An antibody Fv against an Rrf2 family regulator, change by change

The starting design is an antibody Fv that sits across a helix and neighboring loops of an Rrf2 family transcriptional regulator from Alphaproteobacteria. VH supplies most of the hydrophobic contact, while acidic side chains from both chains meet the target's basic residues and histidines. Every structure and binding effect here is computed; nothing was measured.

Target: MQLTAFTDYSLRALIYLAVSDGRQVSSREIAESYGISVHHVAKVCKWLVNEGYATATRGKGGGLRLAIAPEKIKIGEVVRRAERGTGLVECMRGRDGSCAIESACGLIAVLNDAHRAFFETLDRYSLADATANKRGIAKLLRQPELES

Starting design: VH: DVQLQESGPSLVKPSQTLSLTCSVTGDSIAIGLWSWIRKFPGNRLEYMGFVFDAGDTFYNPSLKSRISITRDTSKNQYYLDLNSVTTEDTATYYCANLDSAYWGQGTLVTVSA VL: DIVLTQSPATLSVTPGNSVSLSCRASQSVDNELHWYQQKSHESPRLLIKYATERESGIPSRFSGSGSGTDFTLSINSVETEDFGMYFCQQDEDEPETFGGGTKLEIK

Backbone model:
């Protein structure tokens, strides 16, 4: 199972904001730090604001910061929201056996079980858990030195 | 629902500046990518540039010395200025937010003496 | 700039038949390839995002496939409202670019 690029960039942006420790950050800064296009990051950042994960300051000199404490941001929920509508299994089980194997209904059940286990695992972790090494992550992203 | 609407002159003389306004309702332009796109006669589309975040911009290099995109978040409007136009700039101009799949209706701007 | 080459330039089809439209990128755009429909006197309408993801409200007869440099938009059982221009667009790298379009017309 692979996450979409949108989900990957959403998680990366959240990590960047979490290790920025409340400092206001632009989409350009995030994009330059990860070496990805400003276009992709700006899309993701708008989504993060719309979903309530981040806040944006209006006008020149504005930026983004987390709206929710990292401890309260569950990785499974972020992934589930970002992957909305992309489901693991897209074929509808039909009586005509649209899959190559007539066990398609059994295979769908197995894949749904794996999908559920995947999200149950992610639901045990928060953004704070993923960024426990805040200083090490900030260094790899070449951020300004954190005050503490 | 989000709506984008272009406004401005339909006729501009060569060497002048083409200036357009995009009025946005139903969403804030303070965040996201707010773009200008044009369609030439013959159906060729060109992405001109966008404004985002705190007024940062990206411009298509083919236009960079002539293009300016600005915004006014208090009016929820963003603007296109294209300097030194020629007849080659005759096109239908769209404002758009491609992330949300919203486009304005488009406005035909003719550059003619 | 990443060049998107669409083929054919014009595709004539009898309603009820299926078609495939091609878009080829001059370099990899991973899955950052989107398909738009534009009918006469209308703004472009997003059909498929990220190469394969159908936009909300788009009929299931539209599907997208491909990754990297070769992409296909498929329309199963073309309907009369499907005639018009089809553009691919990439946003993997700036500047974003559009393909030259395929005109889908009644045979």

Binder residues are marked VH or VL and numbered sequentially along each chain. VH I31 nestles among target C45, K46, V49 and L64, and VH F50 and F52 cover target V38. VH D27, VH D56 and VL D91 form salt bridges with target K46, R28 and K43, respectively. Each trial modifies the best design so far, the incumbent, and its changes are kept only if they beat it.

What does VH W34→Y do? The prediction stays about level. In this CDR-H1 position, tryptophan and the smaller tyrosine both only graze target K46, which may be why ring size matters little. VH I31 loses its contact with target L64, and the starting design remains the incumbent.

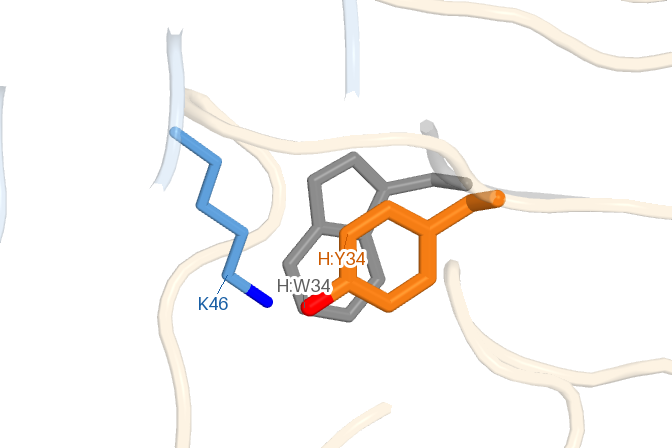
VH W34→Y beside target K46, with the old side chain gray, the new one orange and the target blue. Dashes in these pictures mark polar contacts in a single prediction; the discussion ignores those that don't recur across predictions.

How does VL E92→S fare? Predicted binding is essentially unchanged. The CDR-L3 glutamate brushes target S37 and H40, and serine brushes only H40. The lost charge had no salt bridge to the target, so there seems little to give up.

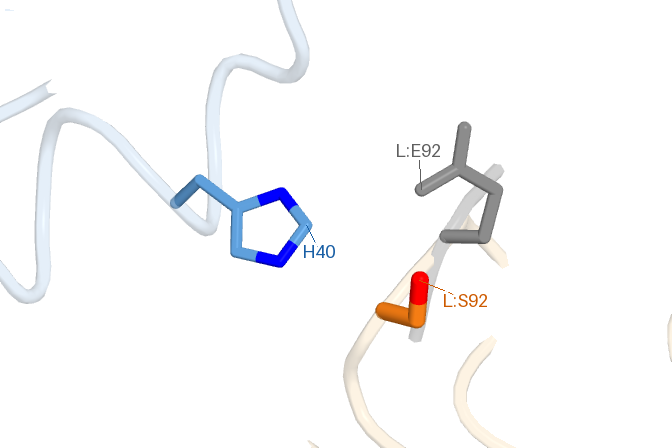
VL E92→S next to target H40.

What about two charge reversals, VH D99→R / VL E32→K? The modelled interaction gets weaker. VH D99 in CDR-H3 lies against target K43, and VL E32 in CDR-L1 hydrogen-bonds to target H40. The variant cannot be placed reliably. Positive charges near a target lysine are a plausible problem, but neither change is tested alone.

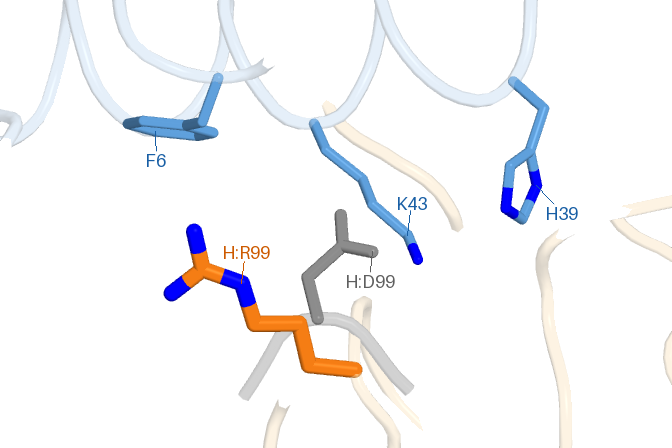
VH D99→R with target F6, H39 and K43.

Does VH W34→Y / VH D99→P make a difference? Hardly any is predicted. Tyrosine again skims target K46, while proline gives up the aspartate's contact with target K43. VH F52 gains target A42, and VH I31 loses target K46. The aspartate appears dispensable, at least in this pairing.

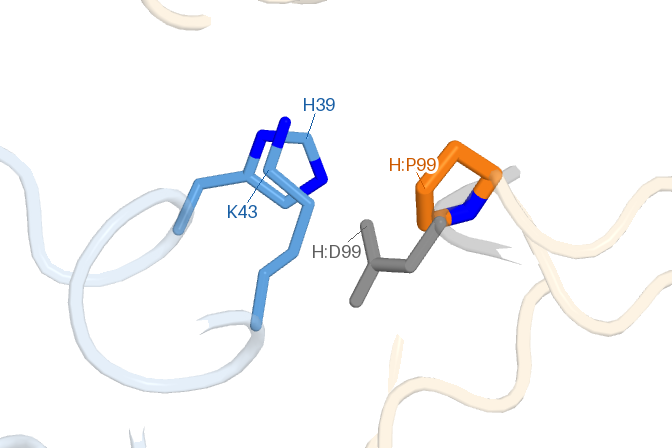
VH D99→P near target H39 and K43.

What follows from VH D27→L / VL Y50→F? A predicted loss. VH D27 in CDR-H1 pairs with target K46, whereas VL Y50 in CDR-L2 scarcely reaches target K43. No dependable structure emerges for the variant. Leucine cannot form the salt bridge, making it the likelier cause, though the missing tyrosine hydroxyl could also matter.

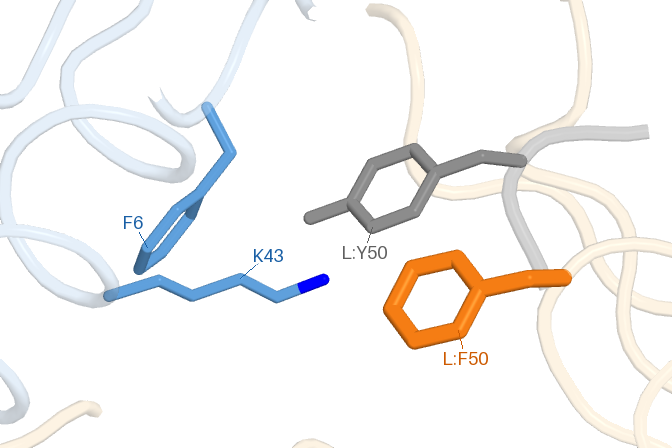
VL Y50→F with target F6 and K43.

How does CDR-H1 take VH G32→K / VH W34→R? This pair comes out far behind in the prediction. Both original residues lightly touch target K46, and the glycine also grazes target A42. The new contacts are uncertain, but two long, positive side chains could crowd the loop and repel that lysine.

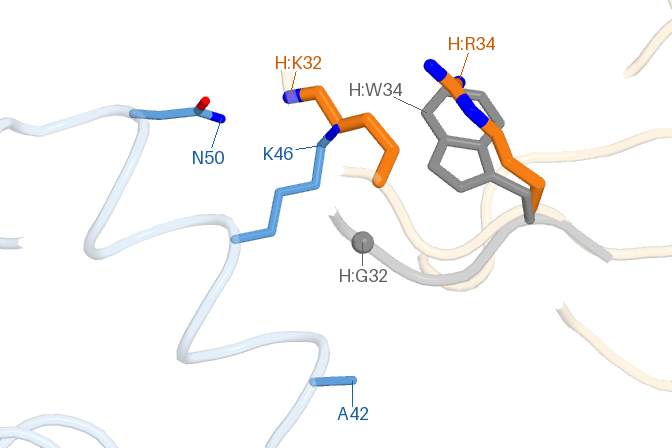
VH G32→K / VH W34→R laid onto the earlier design's pose, with target A42, K46 and N50.

And VH L33→F, in the same loop? It is predicted to impair binding. Leucine rests against target H39 and A42, and with phenylalanine the model finds no convincing arrangement. Both are hydrophobic, so shape is the likely issue: a broad, rigid ring may not fit against this part of the helix.

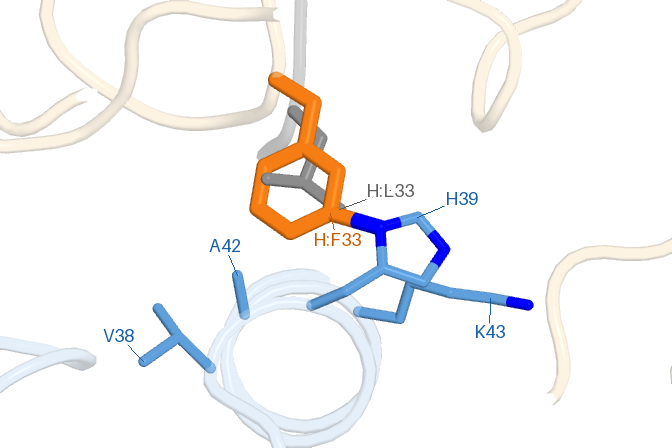
VH L33→F among target V38, H39, A42 and K43.

What happens with VL E92→R? The modelled interaction is about as strong as before. Arginine makes glancing contact with target Y9 and H40, in place of S37 and H40. VH F50, VH F52 and VL E94 pick up target H39, A42 and S37, respectively, while VH I31 loses target L64. With glutamate, serine and arginine faring alike, this position looks tolerant.

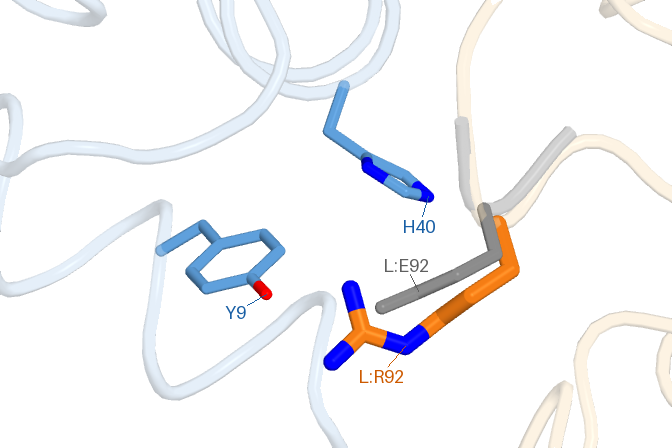
VL E92→R beside target Y9 and H40.

Where does VH G32→A / VH L33→T land? Behind the incumbent in the prediction, with no trustworthy placement. Alanine adds a methyl group close to target A42 and K46, and threonine offers a shorter, more polar side chain where leucine met target H39 and A42. Either lost packing or a restricted backbone could be responsible.

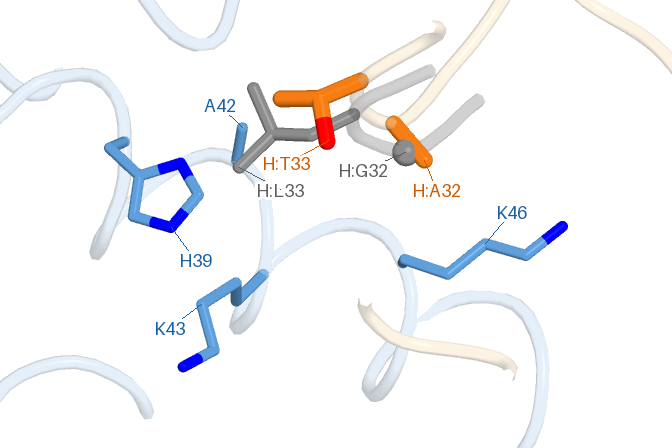
VH G32→A / VH L33→T with target H39, A42, K43 and K46.

What comes of VH G32→A / VH T57→I? Binding is predicted to weaken. VH T57 in CDR-H2 hydrogen-bonds to target R28 through its backbone, which isoleucine could in principle also do, but the variant's contacts are unresolved. Every pair replacing VH G32 has fallen behind, which casts suspicion on that substitution without isolating it.

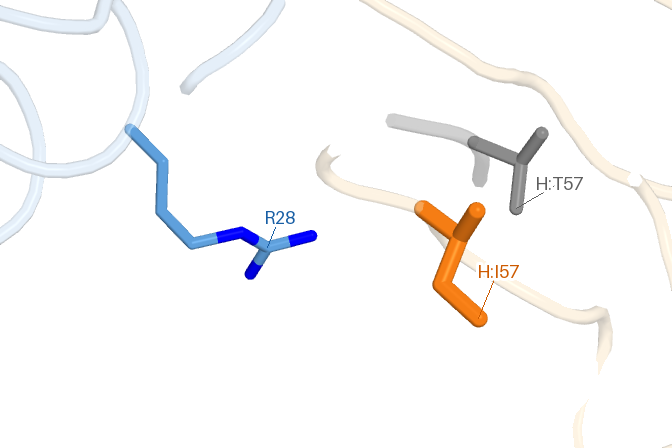
VH T57→I next to target R28.

Does VH A54→E shift things? Not appreciably, in the prediction. This CDR-H2 alanine lies against G61 and G62 in a glycine-rich target loop. Glutamate only skims target G59, G62 and G63 and finds no charged partner. The starting design is still the incumbent.

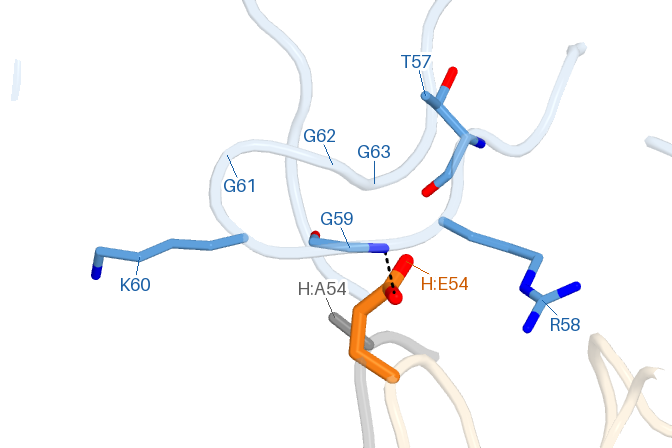
VH A54→E along target residues T57 through G63.

What is the effect of VH A54→G / VH D99→N? A predicted gain, and the pair becomes the incumbent. Glycine sits lightly by target K60, G61 and G62, where alanine made firmer contact, and asparagine keeps the aspartate's contact with target K43. VH F50 gains target H39, VH D53 gains target S26, and the VL E92 backbone hydrogen-bonds to H39. Meanwhile VL D91 stops packing against that histidine, and VL E96 lets go of it. Glycine's flexibility may let the interface resettle, but the credit belongs to the pair.

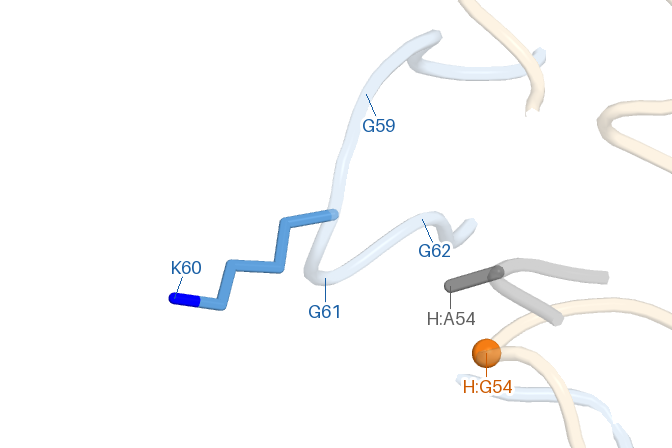
VH A54→G beside target G59, K60, G61 and G62.

How about VH D27→G / VH D53→G? The modelled interaction gets much weaker. VH D27 supplies the salt bridge to target K46, while VH D53 in CDR-H2 lies against target S26 and S27 and hydrogen-bonds to the latter's backbone and side chain. The variant has no reliable pose. Glycine cannot replace either carboxylate, so two polar anchors probably disappear together.

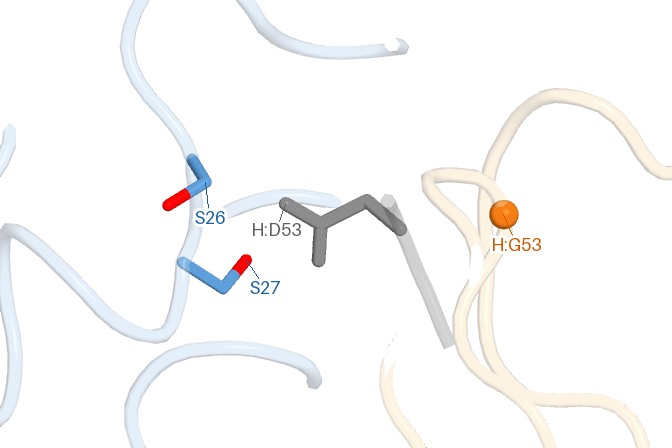
VH D53→G laid onto the earlier design's pose, with target S26 and S27.

What does VL E96→F bring? It is predicted to improve binding and is carried forward. In the incumbent this CDR-L3 glutamate has no lasting contact with the target, whereas phenylalanine settles against target H39. An aromatic ring suits the flat face of a histidine, which plausibly outweighs the contacts lost by VH F50, F52 and D53 with target H39, R28 and S26, respectively.

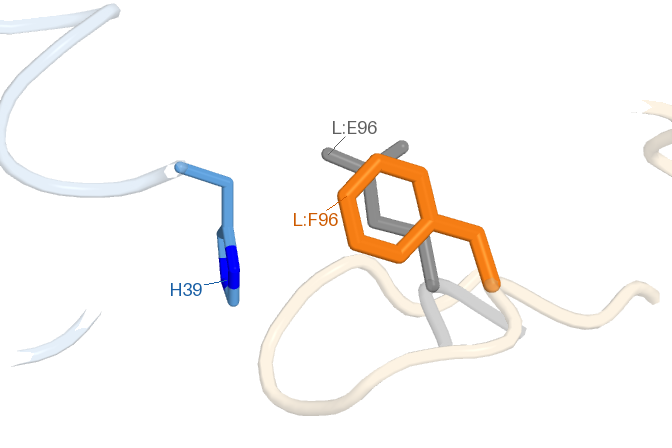
VL E96→F next to target H39.

Does VH F58→T matter? Predicted binding holds about steady, so the incumbent stays. The CDR-H2 phenylalanine has no consistent target partner, and threonine only brushes target R28 and V38, suggesting a peripheral position. Target R58 gains a hydrogen bond from VH S28 and loses the packing with VH T73 that arrived in the previous trial.

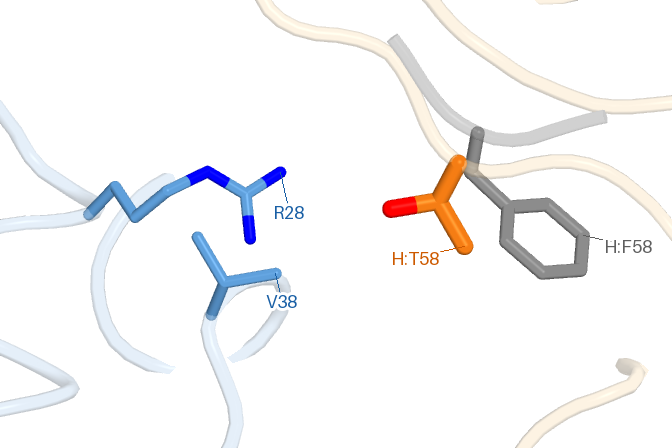
VH F58→T near target R28 and V38.

How does VL E32→Y / VL E94→T compare? It is roughly a tie in the prediction, and neither change is kept. VL E32, by now salt-bridged to target K43, gives way to a tyrosine lying against target H40. Threonine in CDR-L3 meets target H39 more closely than glutamate did, and the VL E92 backbone gains a hydrogen bond to target H40. The new contacts may simply offset the lost salt bridge.

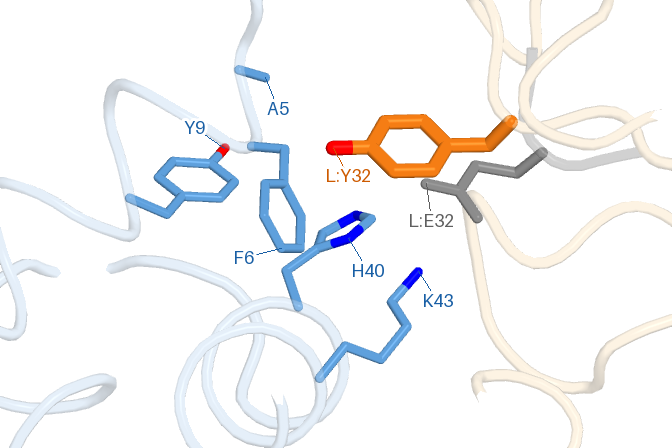
VL E32→Y with target A5, F6, Y9, H40 and K43.

And what of VH A30→I? It comes out ahead in the prediction and becomes the incumbent. Alanine at this CDR-H1 position reaches only target R58, while isoleucine spreads across target A56, T57, R58 and G62. The larger, branched side chain seems to fill space where a strand runs into the glycine-rich loop. VH I31 adds target G63, and the VH G54 backbone and framework residue VH R71 both hydrogen-bond to the backbone of target G61. VH T73 loses its contacts with target R58 and G59.

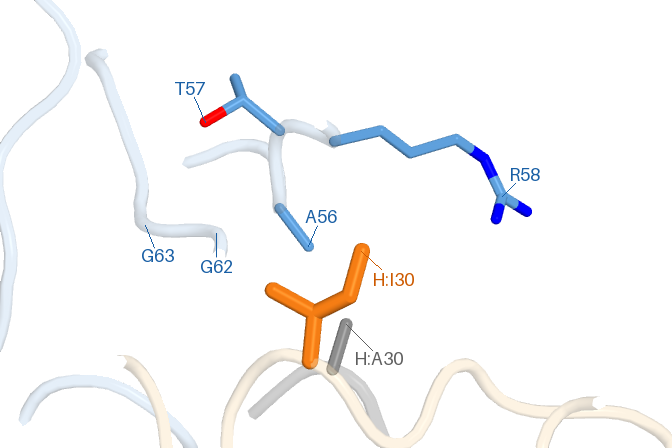
VH A30→I with target A56, T57, R58, G62 and G63.

That makes the best design overall VH A30→I / VH A54→G / VH D99→N / VL E96→F. It is predicted to bind far better than the start, and its interface is modelled with confidence.

Final design: VH: DVQLQESGPSLVKPSQTLSLTCSVTGDSIIIGLWSWIRKFPGNRLEYMGFVFDGGDTFYNPSLKSRISITRDTSKNQYYLDLNSVTTEDTATYYCANLNSAYWGQGTLVTVSA VL: DIVLTQSPATLSVTPGNSVSLSCRASQSVDNELHWYQQKSHESPRLLIKYATERESGIPSRFSGSGSGTDFTLSINSVETEDFGMYFCQQDEDEPFTFGGGTKLEIK

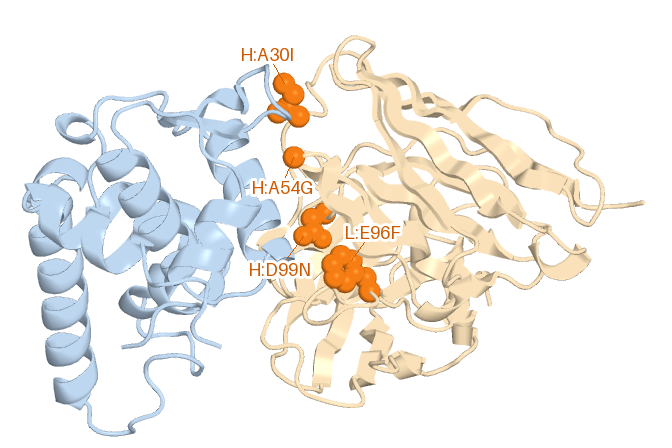
The final complex, with the target pale blue, the binder pale orange and side chains that differ from the start as orange spheres.

For this target, the predictions favor well-fitted hydrophobic side chains surrounded by polar anchors. In CDR-H1 that means aliphatic residues: VH I30 against target A56 to R58, VH I31 against target C45, V49 and L64, and VH L33 against target A42 and K43. Aromatic rings serve at VH F52, over target V38, and at VL F96, against target H39. The target's glycine-rich loop is met through its backbone by VH G54 and R71, though the glycine's benefit is seen only alongside VH N99.

The favored anchors are acidic: VH D27 for target K46, VH D53 for target S27, VH D56 for target R28, and VL E32 and D91 for target K43. Not every acid is needed, since VL E92 and VH D99 both accept replacements. The predictions argue against phenylalanine at VH 33 and, on the evidence of paired changes, against replacing VH G32, stripping the carboxylates from VH D27 and D53, or bringing positive charges toward target K43 and K46.